Revising a Nanobody Against a DUF559 Domain Protein, One Change at a Time

The target is a DUF559 domain-containing protein from the bacterium Desertihabitans brevis, and the binder is a nanobody. Every structure and every verdict on binding here was computed, and nothing was measured in a laboratory.

Target sequence: METELRLQLLAWGFPEPRVNIWVHDDRGRFLARCDLVWEEFGVVAEYEGDHHRTDPVQWDEDISRADRLSDEHWSVVRVTVRQLRTQPAALRARFVRALTRGGWRP

Starting nanobody: QVQLVESGGGLVQAGGSLRLSCAASGFTTDDPVFRWYRQAPGKEREWVAAINWLSGTTYYADSVKGRFTISRDNAKNTVYLQMNSLKPEDTAVYYCNVRALPSRHTIRVYWGQGTQVTVSA

Predicted complex (target, then binder):
């Protein structure tokens, strides 16, 4: 599924991201495993699965992960299958905003 | 291990110039990206400029474009931020940041401790 997202982003003309990246802080603390990363622009993309997450423990970990990435000034774009397939223009706009805020110029 | 030490901050009059340095040690050279951020009192830390160490490609926030220049000195493992035409709104603590790849699938993020820049009217 993250391959479909990556291919769509490339087809839209965005720069090639790194894939399947483990991000750590300077003390070696694990922050997150990120699906797609543009380190030059400080952007990560996270592909959310089809299943609604109702597990309270998983929800708490999702919040903590987002806080850790934000504390290190990563911009996080969360993407669902529904968004990719039914709202492509809006999704493209979110990536344009995130990447240009990080210094990318089309 | 990577260590970042910023220097070059100080007090300067509006319209003046400062050059900040970020001396880096211990990083691998596999495509690291250096970024400058700044944080004014009561505001969120904001990105200012970036340089890809290997390619030399540079990027700037709109608020500093044309006034600030980021550069590198490979021999000294140092990144510079030349700040010209300084304005009071440039007053902030400036932080150096590197996003280094110690292995193919790992990014490790490092920050310096910051250097104060104060621009007086």
């Amino acid at each position: 599924m993250e391959t479909e997202l990556r291919l769509q982003l490339l087809a839209w003309g965005f720069p090639e991201p790194r894939v399947n990246i483990w991000v750590h802080d300077d003390r070696g603390r694990f922050l997150a495993r990120c699906d797609l990363v543009w380190e030059e622009f400080g952007v990560v993309a996270e592909y959310e699965g089809d299943h609604h997450r109702t597990d309270p423990v998983q929800w708490d970990e999702d919040i903590s992960r987002a806080d850790r990435l934000s504390d290190e000034h990563w911009s996080v774009v969360r993407v669902t299958v529904r968004q990719l397939r039914t709202q492509p223009a809006a999704l493209r706009a979110r990536f344009v905003r995130a990447l240009t805020r990080g210094g990318w110029r089309p | 291990q990577v260590q970042l030490v910023e220097s070059g901050g100080g007090l300067v009059q509006a319209g003046g110039s400062l050059r900040l340095s970020c001396a880096a040690s211990g990083f691998t050279t596999d495509d690291p990206v250096f970024r400058w951020y700044r944080q004014a009192p009561g505001k969120e830390r904001e990105w200012v400029a970036a340089i890809n160490w290997l390619s030399g490609t540079t990027y700037y926030a709109d608020s500093v474009k044309g006034r600030f220049t980021i550069s590198r000195d490979n021999a000294k493992n140092t990144v510079y931020l030349q700040m010209n035409s300084l304005k009071p709104e440039d007053t902030a603590v400036y932080y150096c940041n590197v996003r280094a790849l110690p292995s193919r699938h790992t990014i490790r993020v490092y920050w310096g401790q910051g250097t104060q820049v104060t621009v007086s009217a």

Residues are numbered sequentially along each chain. The site centres on a target strand, I21 to H24, bordered by acidic E39 and E40, by E72, H73 and W74, and by a patch around G102 and G103. In the starting model, the binder's CDR3 ran along the strand, pairing backbone to backbone through H105, I107 and V109. R99, also in CDR3, reached the backbone of E72 and H73. CDR1 and CDR2 faced E39 and E40. Each candidate below altered the current lead, which changed only when a candidate was predicted to beat it.

1. The first candidate carried R to H at position 35, in CDR1. The arginine had hydrogen-bonded to the backbone of the target's E40 and rested against F41. Swapping in this replacement was predicted to leave the nanobody a stronger binder of the target, and it became the current lead. H35 kept the bond to E40's backbone but lost F41, and D31's salt bridge with the target's R18 disappeared. The contacts do not explain the gain; perhaps the smaller side chain was easier to accommodate.

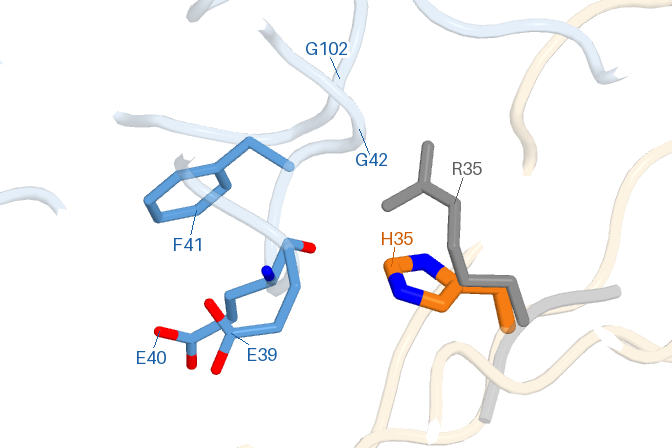
R35H in the binder, with the old side chain gray, the new one orange and target residues E39, E40, F41, G42 and G102 blue. These views use one predicted model apiece and draw its polar contacts as dashes; the text follows the consensus of the predictions, so the two can differ.

2. Next came R to Y at position 99, in CDR3. The arginine lay against the target's E39, G42 and W74 and hydrogen-bonded to the backbone of H73. With this replacement applied, binding was predicted to go down, and by a large margin, so the lead stayed. The model gave the tyrosine no reliable placement. A likely reason is the loss of a positive charge beside acidic E39.

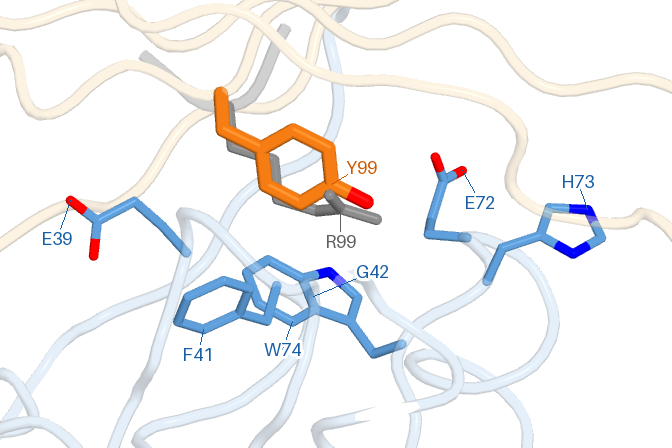
R99Y laid onto the earlier design's pose, near target residues E39, F41, G42, E72, H73 and W74.

3. This candidate paired L to Y at position 101 with V to I at position 109, both in CDR3. L101 had touched the target's R18 and E39, while V109 paired with the backbone of H24 and D26 and sat against W74. Introducing the pair was predicted to lower binding to the target severely, and the lead stayed. Neither new residue was placed with confidence, and the two effects cannot be separated. Extra bulk in a close-fitting loop may have been a problem.

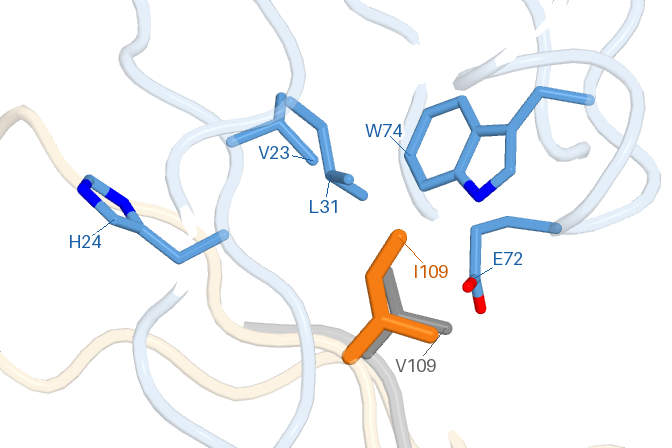
V109I in the binder, near target residues V23, H24, L31, E72 and W74.

4. Here the replacement was Y to S at position 59, in CDR2. The tyrosine had hydrogen-bonded to the target's E40 and lain against E40 and F41. Swapping it in was predicted to leave a stronger binder of the target, and this candidate became the current lead. S59 only grazed G103, while the binder's R99 gained a hydrogen bond to the backbone of E39. Losing a bulky side chain may have let the neighbouring contacts settle, though the contact changes alone do not prove it.

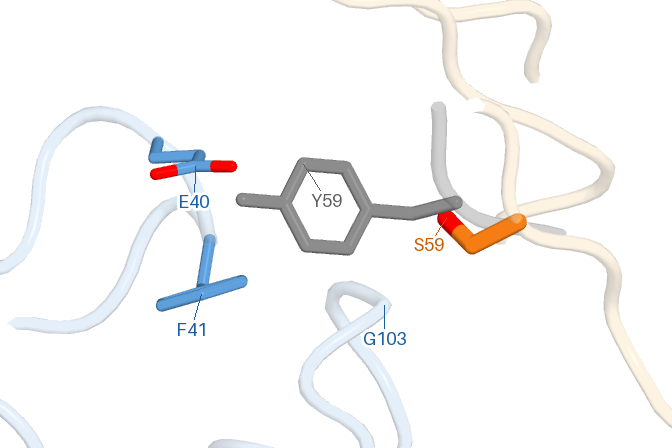
Y59S in the binder, near target residues E40, F41 and G103.

5. Two replacements came together: P to L at position 32, in CDR1, and R to V at position 108, in CDR3. P32 had no steady contact with the target; R108 hydrogen-bonded to the backbone of D25 and D26 and touched D26. With both applied, binding was predicted to go up, and the candidate became the current lead. V108 lay against H24, L32 still touched nothing steadily, and the D31 to R18 salt bridge returned. H35 now bonded to the backbone of E39 instead of E40. One possible reason is that valine suits a strand-like stretch, but the credit cannot be divided.

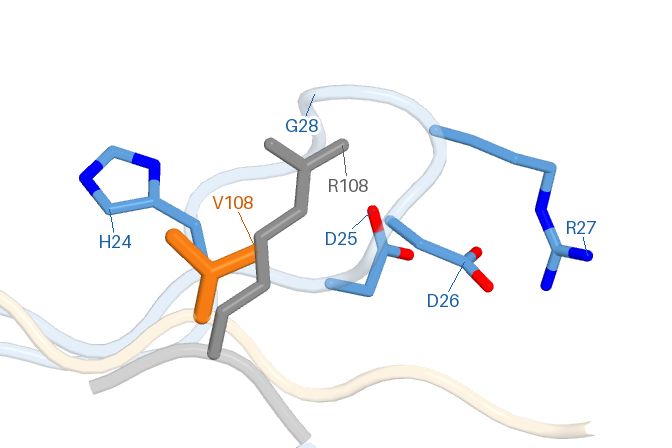
R108V in the binder, near target residues H24, D25, D26, R27 and G28.

6. This candidate combined H to Y at position 105 with I to L at position 107, both in CDR3. H105 had bonded to the backbone of V19 and N20 and paired with W22; I107 sat against I21, V23 and W74 and paired with W22 and H24. Introducing the two was predicted to raise binding to the target, and the candidate became the current lead. Y105 rested on N20 and kept its pairing with W22, and L107 kept all of I107's contacts. The binder's N52 lost its bond to E40. Leucine's different shape may have filled the greasy pocket better, but this trial alone could not say which change mattered.

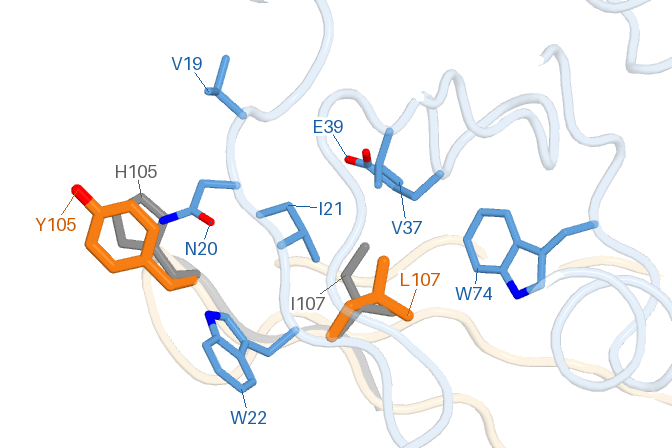
I107L and H105Y in the binder, near target residues V19, N20, I21, W22, V37, E39 and W74.

7. R to Y at position 99 was tried again, now with Y to V at position 105. R99 touched E39 and W74 and bonded to the backbone of H73; Y105 lay on N20 and paired with W22. Swapping in both was predicted to leave a far weaker binder of the target, and the lead stayed. Neither residue had a dependable position. Losing the arginine's charge near E39 again offers a plausible reason, though valine's share is unknown.

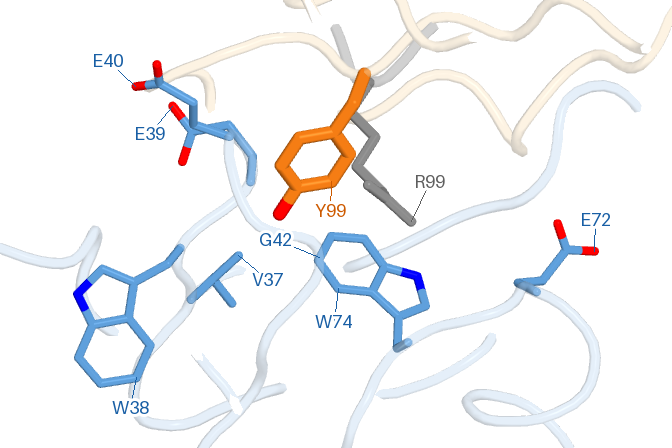
R99Y laid onto the earlier design's pose, near target residues V37, W38, E39, E40, G42, E72 and W74.

8. The next candidate joined R to E at position 104 with V to H at position 108, both in CDR3. R104 only brushed the target's I21, and V108 sat against H24. With both applied, binding was predicted to go down, though not drastically, and the lead stayed. Both new residues kept the old neighbours, and N52 regained its bond to E40, but W111's backbone bond to D26 was lost. Trading greasy valine for a more polar ring may have cost something; the pair was never split.

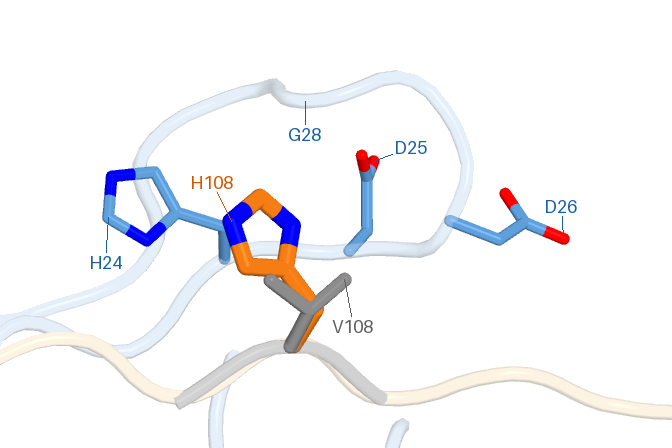
V108H in the binder, near target residues H24, D25, D26 and G28.

9. T to R at position 106 came with L to I at position 107, both in CDR3. T106 lightly touched W22 and H24, while L107 sat among I21, V23 and W74 and paired with W22 and H24. Introducing the two was predicted to lower binding to the target sharply, and the lead stayed. R106 bonded to H24, and I107 kept the strand pairing but exchanged V23 for V37. W111 again lost its backbone bond to D26. A long charged side chain may have fitted poorly here, but the contacts do not settle it.

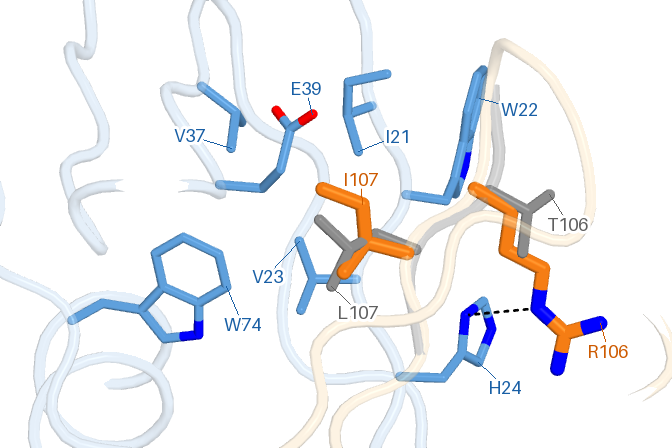
L107I and T106R in the binder, near target residues I21, W22, V23, H24, V37, E39 and W74.

10. This candidate held Y to F at position 105 and L to T at position 107. Y105 lay on N20 and paired with W22; L107 filled the space by I21, V23 and W74. Swapping in both was predicted to leave a much weaker binder of the target, and the lead stayed. Neither residue was placed reliably. Small, partly polar threonine is a poor match for that greasy surface, which is a likely though unisolated cause.

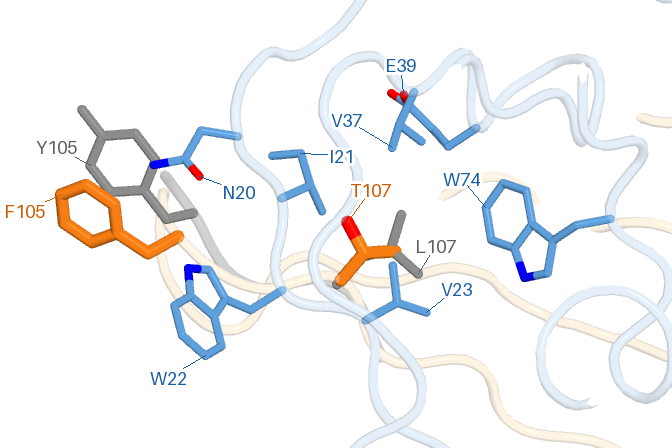
L107T and Y105F laid onto the earlier design's pose, near target residues N20, I21, W22, V23, V37, E39 and W74.

11. D to M at position 31, in CDR1, was combined with L to N at position 101, in CDR3. D31 formed a salt bridge with R18 despite sitting near like-charged E39, and L101 touched R18 and E39. With both applied, binding was predicted to go down heavily, and the lead stayed. The model could not place either residue with confidence. Methionine cannot form the salt bridge, which may be part of the reason.

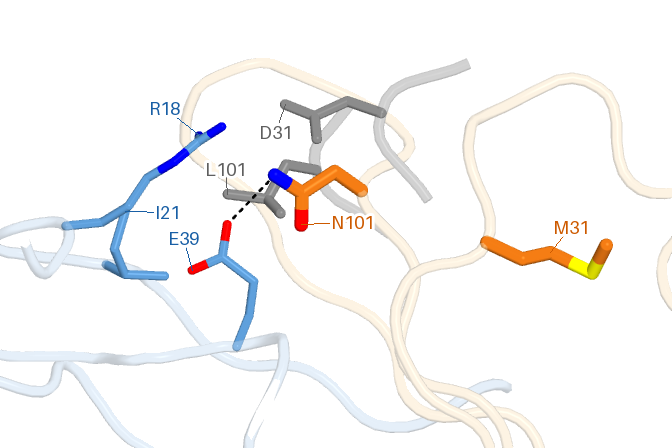
L101N and D31M in the binder, near target residues R18, I21 and E39.

12. Y to H at position 105 was tested alone, restoring the starting residue there. The tyrosine rested on N20 and paired with W22. Introducing it was predicted to leave binding to the target intact, and the lead stayed. H105 bonded to the backbone of V19 and N20 and kept the pairing with W22, apparently a fair exchange. This also clarified the sixth candidate: with histidine back, leucine at 107 was the only difference from the lead before it, so that gain probably came from the leucine.

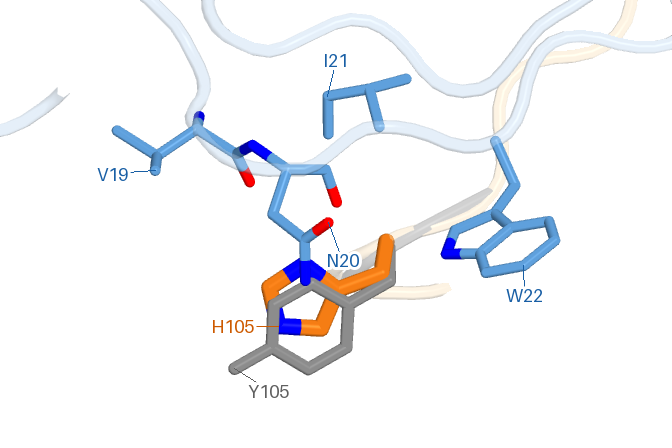
Y105H in the binder, near target residues V19, N20, I21 and W22.

13. R to Y at position 99 returned, now with L to Q at position 101. R99 held E39, W74 and the backbone of H73, and L101 touched R18 and E39. Swapping in both was predicted to leave a far weaker binder of the target, and the lead stayed. The nanobody settled in a different pose, with Y99 against W22 and Q101 contacting W22 and R33. Without the arginine and leucine, the original site may have lost its hold.

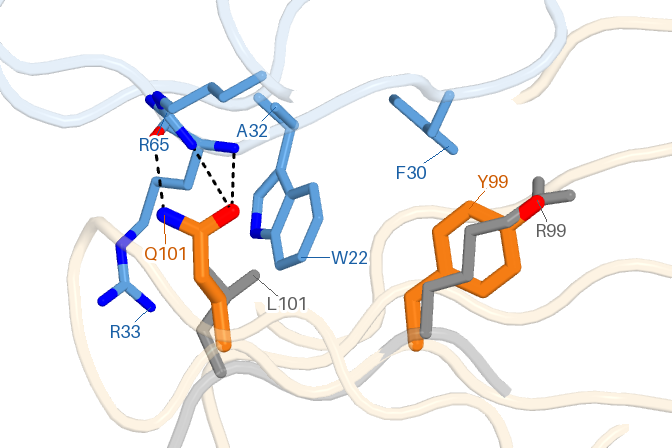
L101Q and R99Y, with the old binder laid onto the new pose, near target residues W22, F30, A32, R33 and R65.

14. This candidate had Y to R at position 110, late in CDR3, where the tyrosine lay against D26. With it applied, binding was predicted to go down by a wide margin, and the lead stayed. R110 still touched D26, but the binder's Y37 lost H73. Opposite charges beside D25 and D26 might have been expected to help, so the contacts leave this result largely unexplained.

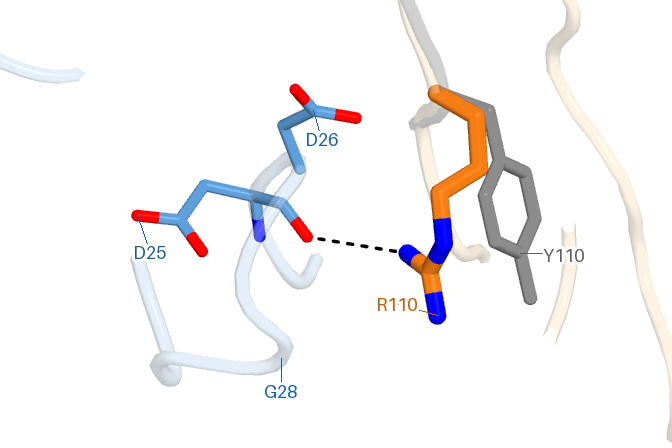
Y110R in the binder, near target residues D25, D26 and G28.

15. V to D at position 33, in CDR1, replaced a valine resting on E40. Introducing it was predicted to lower binding to the target greatly, and the lead stayed. The aspartate had no trustworthy placement. Repulsion is the likely reason, since it put a negative charge beside E39 and E40.

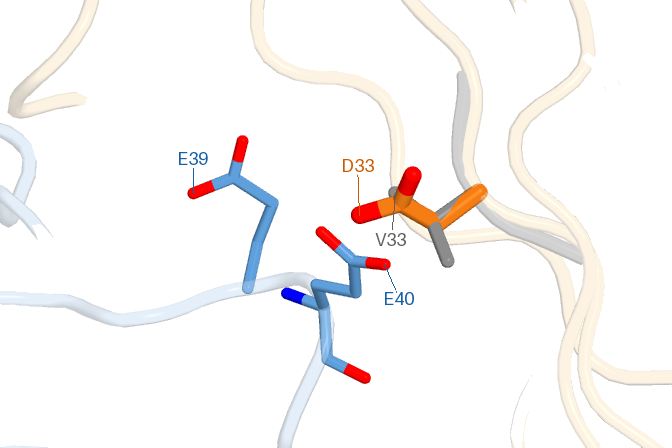
V33D laid onto the earlier design's pose, near target residues E39 and E40.

16. S to N at position 59, in CDR2, was joined with Y to W at position 105, in CDR3. S59 sat against G103, and Y105 lay on N20 and paired with W22. Swapping in both was predicted to leave a much weaker binder of the target, and the lead stayed. Neither residue was placed reliably. Both replacements are larger, so crowding is possible, but no test separated them.

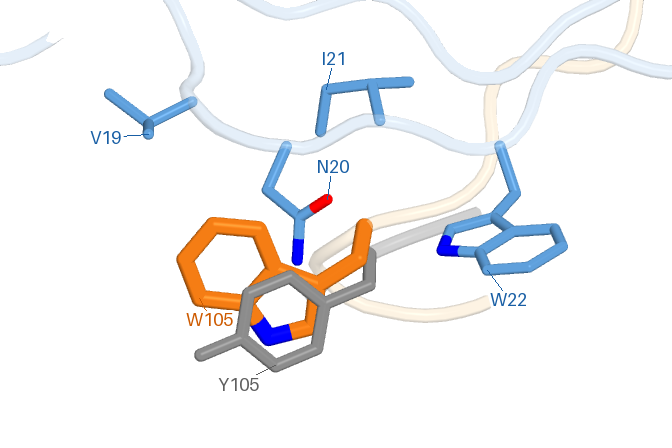
Y105W laid onto the earlier design's pose, near target residues V19, N20, I21 and W22.

17. The last candidate had R to N at position 99. The arginine touched E39 and W74 and bonded to the backbone of H73. With it applied, binding was predicted to go down dramatically, and the lead stayed. Asparagine found no reliable position. Like tyrosine, it lacks the positive charge that probably suits E39.

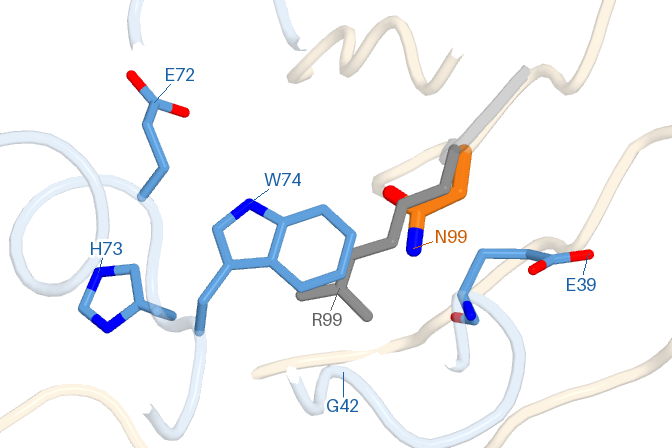
R99N laid onto the earlier design's pose, near target residues E39, G42, E72, H73 and W74.

The best design overall was the sixth candidate, carrying H35, L32, S59, V108, Y105 and L107. It was predicted to bind far better than the starting nanobody.

Final nanobody: QVQLVESGGGLVQAGGSLRLSCAASGFTTDDLVFHWYRQAPGKEREWVAAINWLSGTTSYADSVKGRFTISRDNAKNTVYLQMNSLKPEDTAVYYCNVRALPSRYTLVVYWGQGTQVTVSA

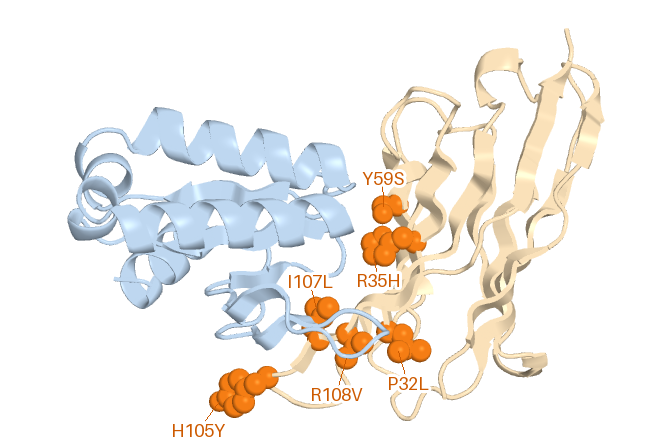
The whole final complex, with the target pale blue, the binder pale orange and the side chains that differ from the start shown as orange spheres.

What this target wants from a binder, as far as the predictions show, is a CDR3 that pairs with the I21 to H24 strand and anchors firmly at its start. Position 99 gave the clearest lesson: the predictions favor arginine, and both tyrosine and asparagine alone were expected to cost a great deal. At 107 they favor a greasy side chain, with leucine apparently better than isoleucine; threonine fared badly, though only alongside another change. Position 105 accepted tyrosine or histidine equally, while valine, phenylalanine and tryptophan appeared only in failing pairs.

Beside E39 and E40, the predictions favor valine at 33 and warn against adding a negative charge there. Aspartate at 31 is the exception worth keeping, because it can reach R18, though its value was never isolated. Histidine at 35 and small serine at 59 were each favored over the larger originals. Leucine at 101 looks worth keeping, but every alternative was tested with a second change. At 108, valine is favored more tentatively for the same reason. Tyrosine at 110 should stay, even though the acidic residues nearby seem to invite arginine: a tempting charge match did not guarantee a better prediction.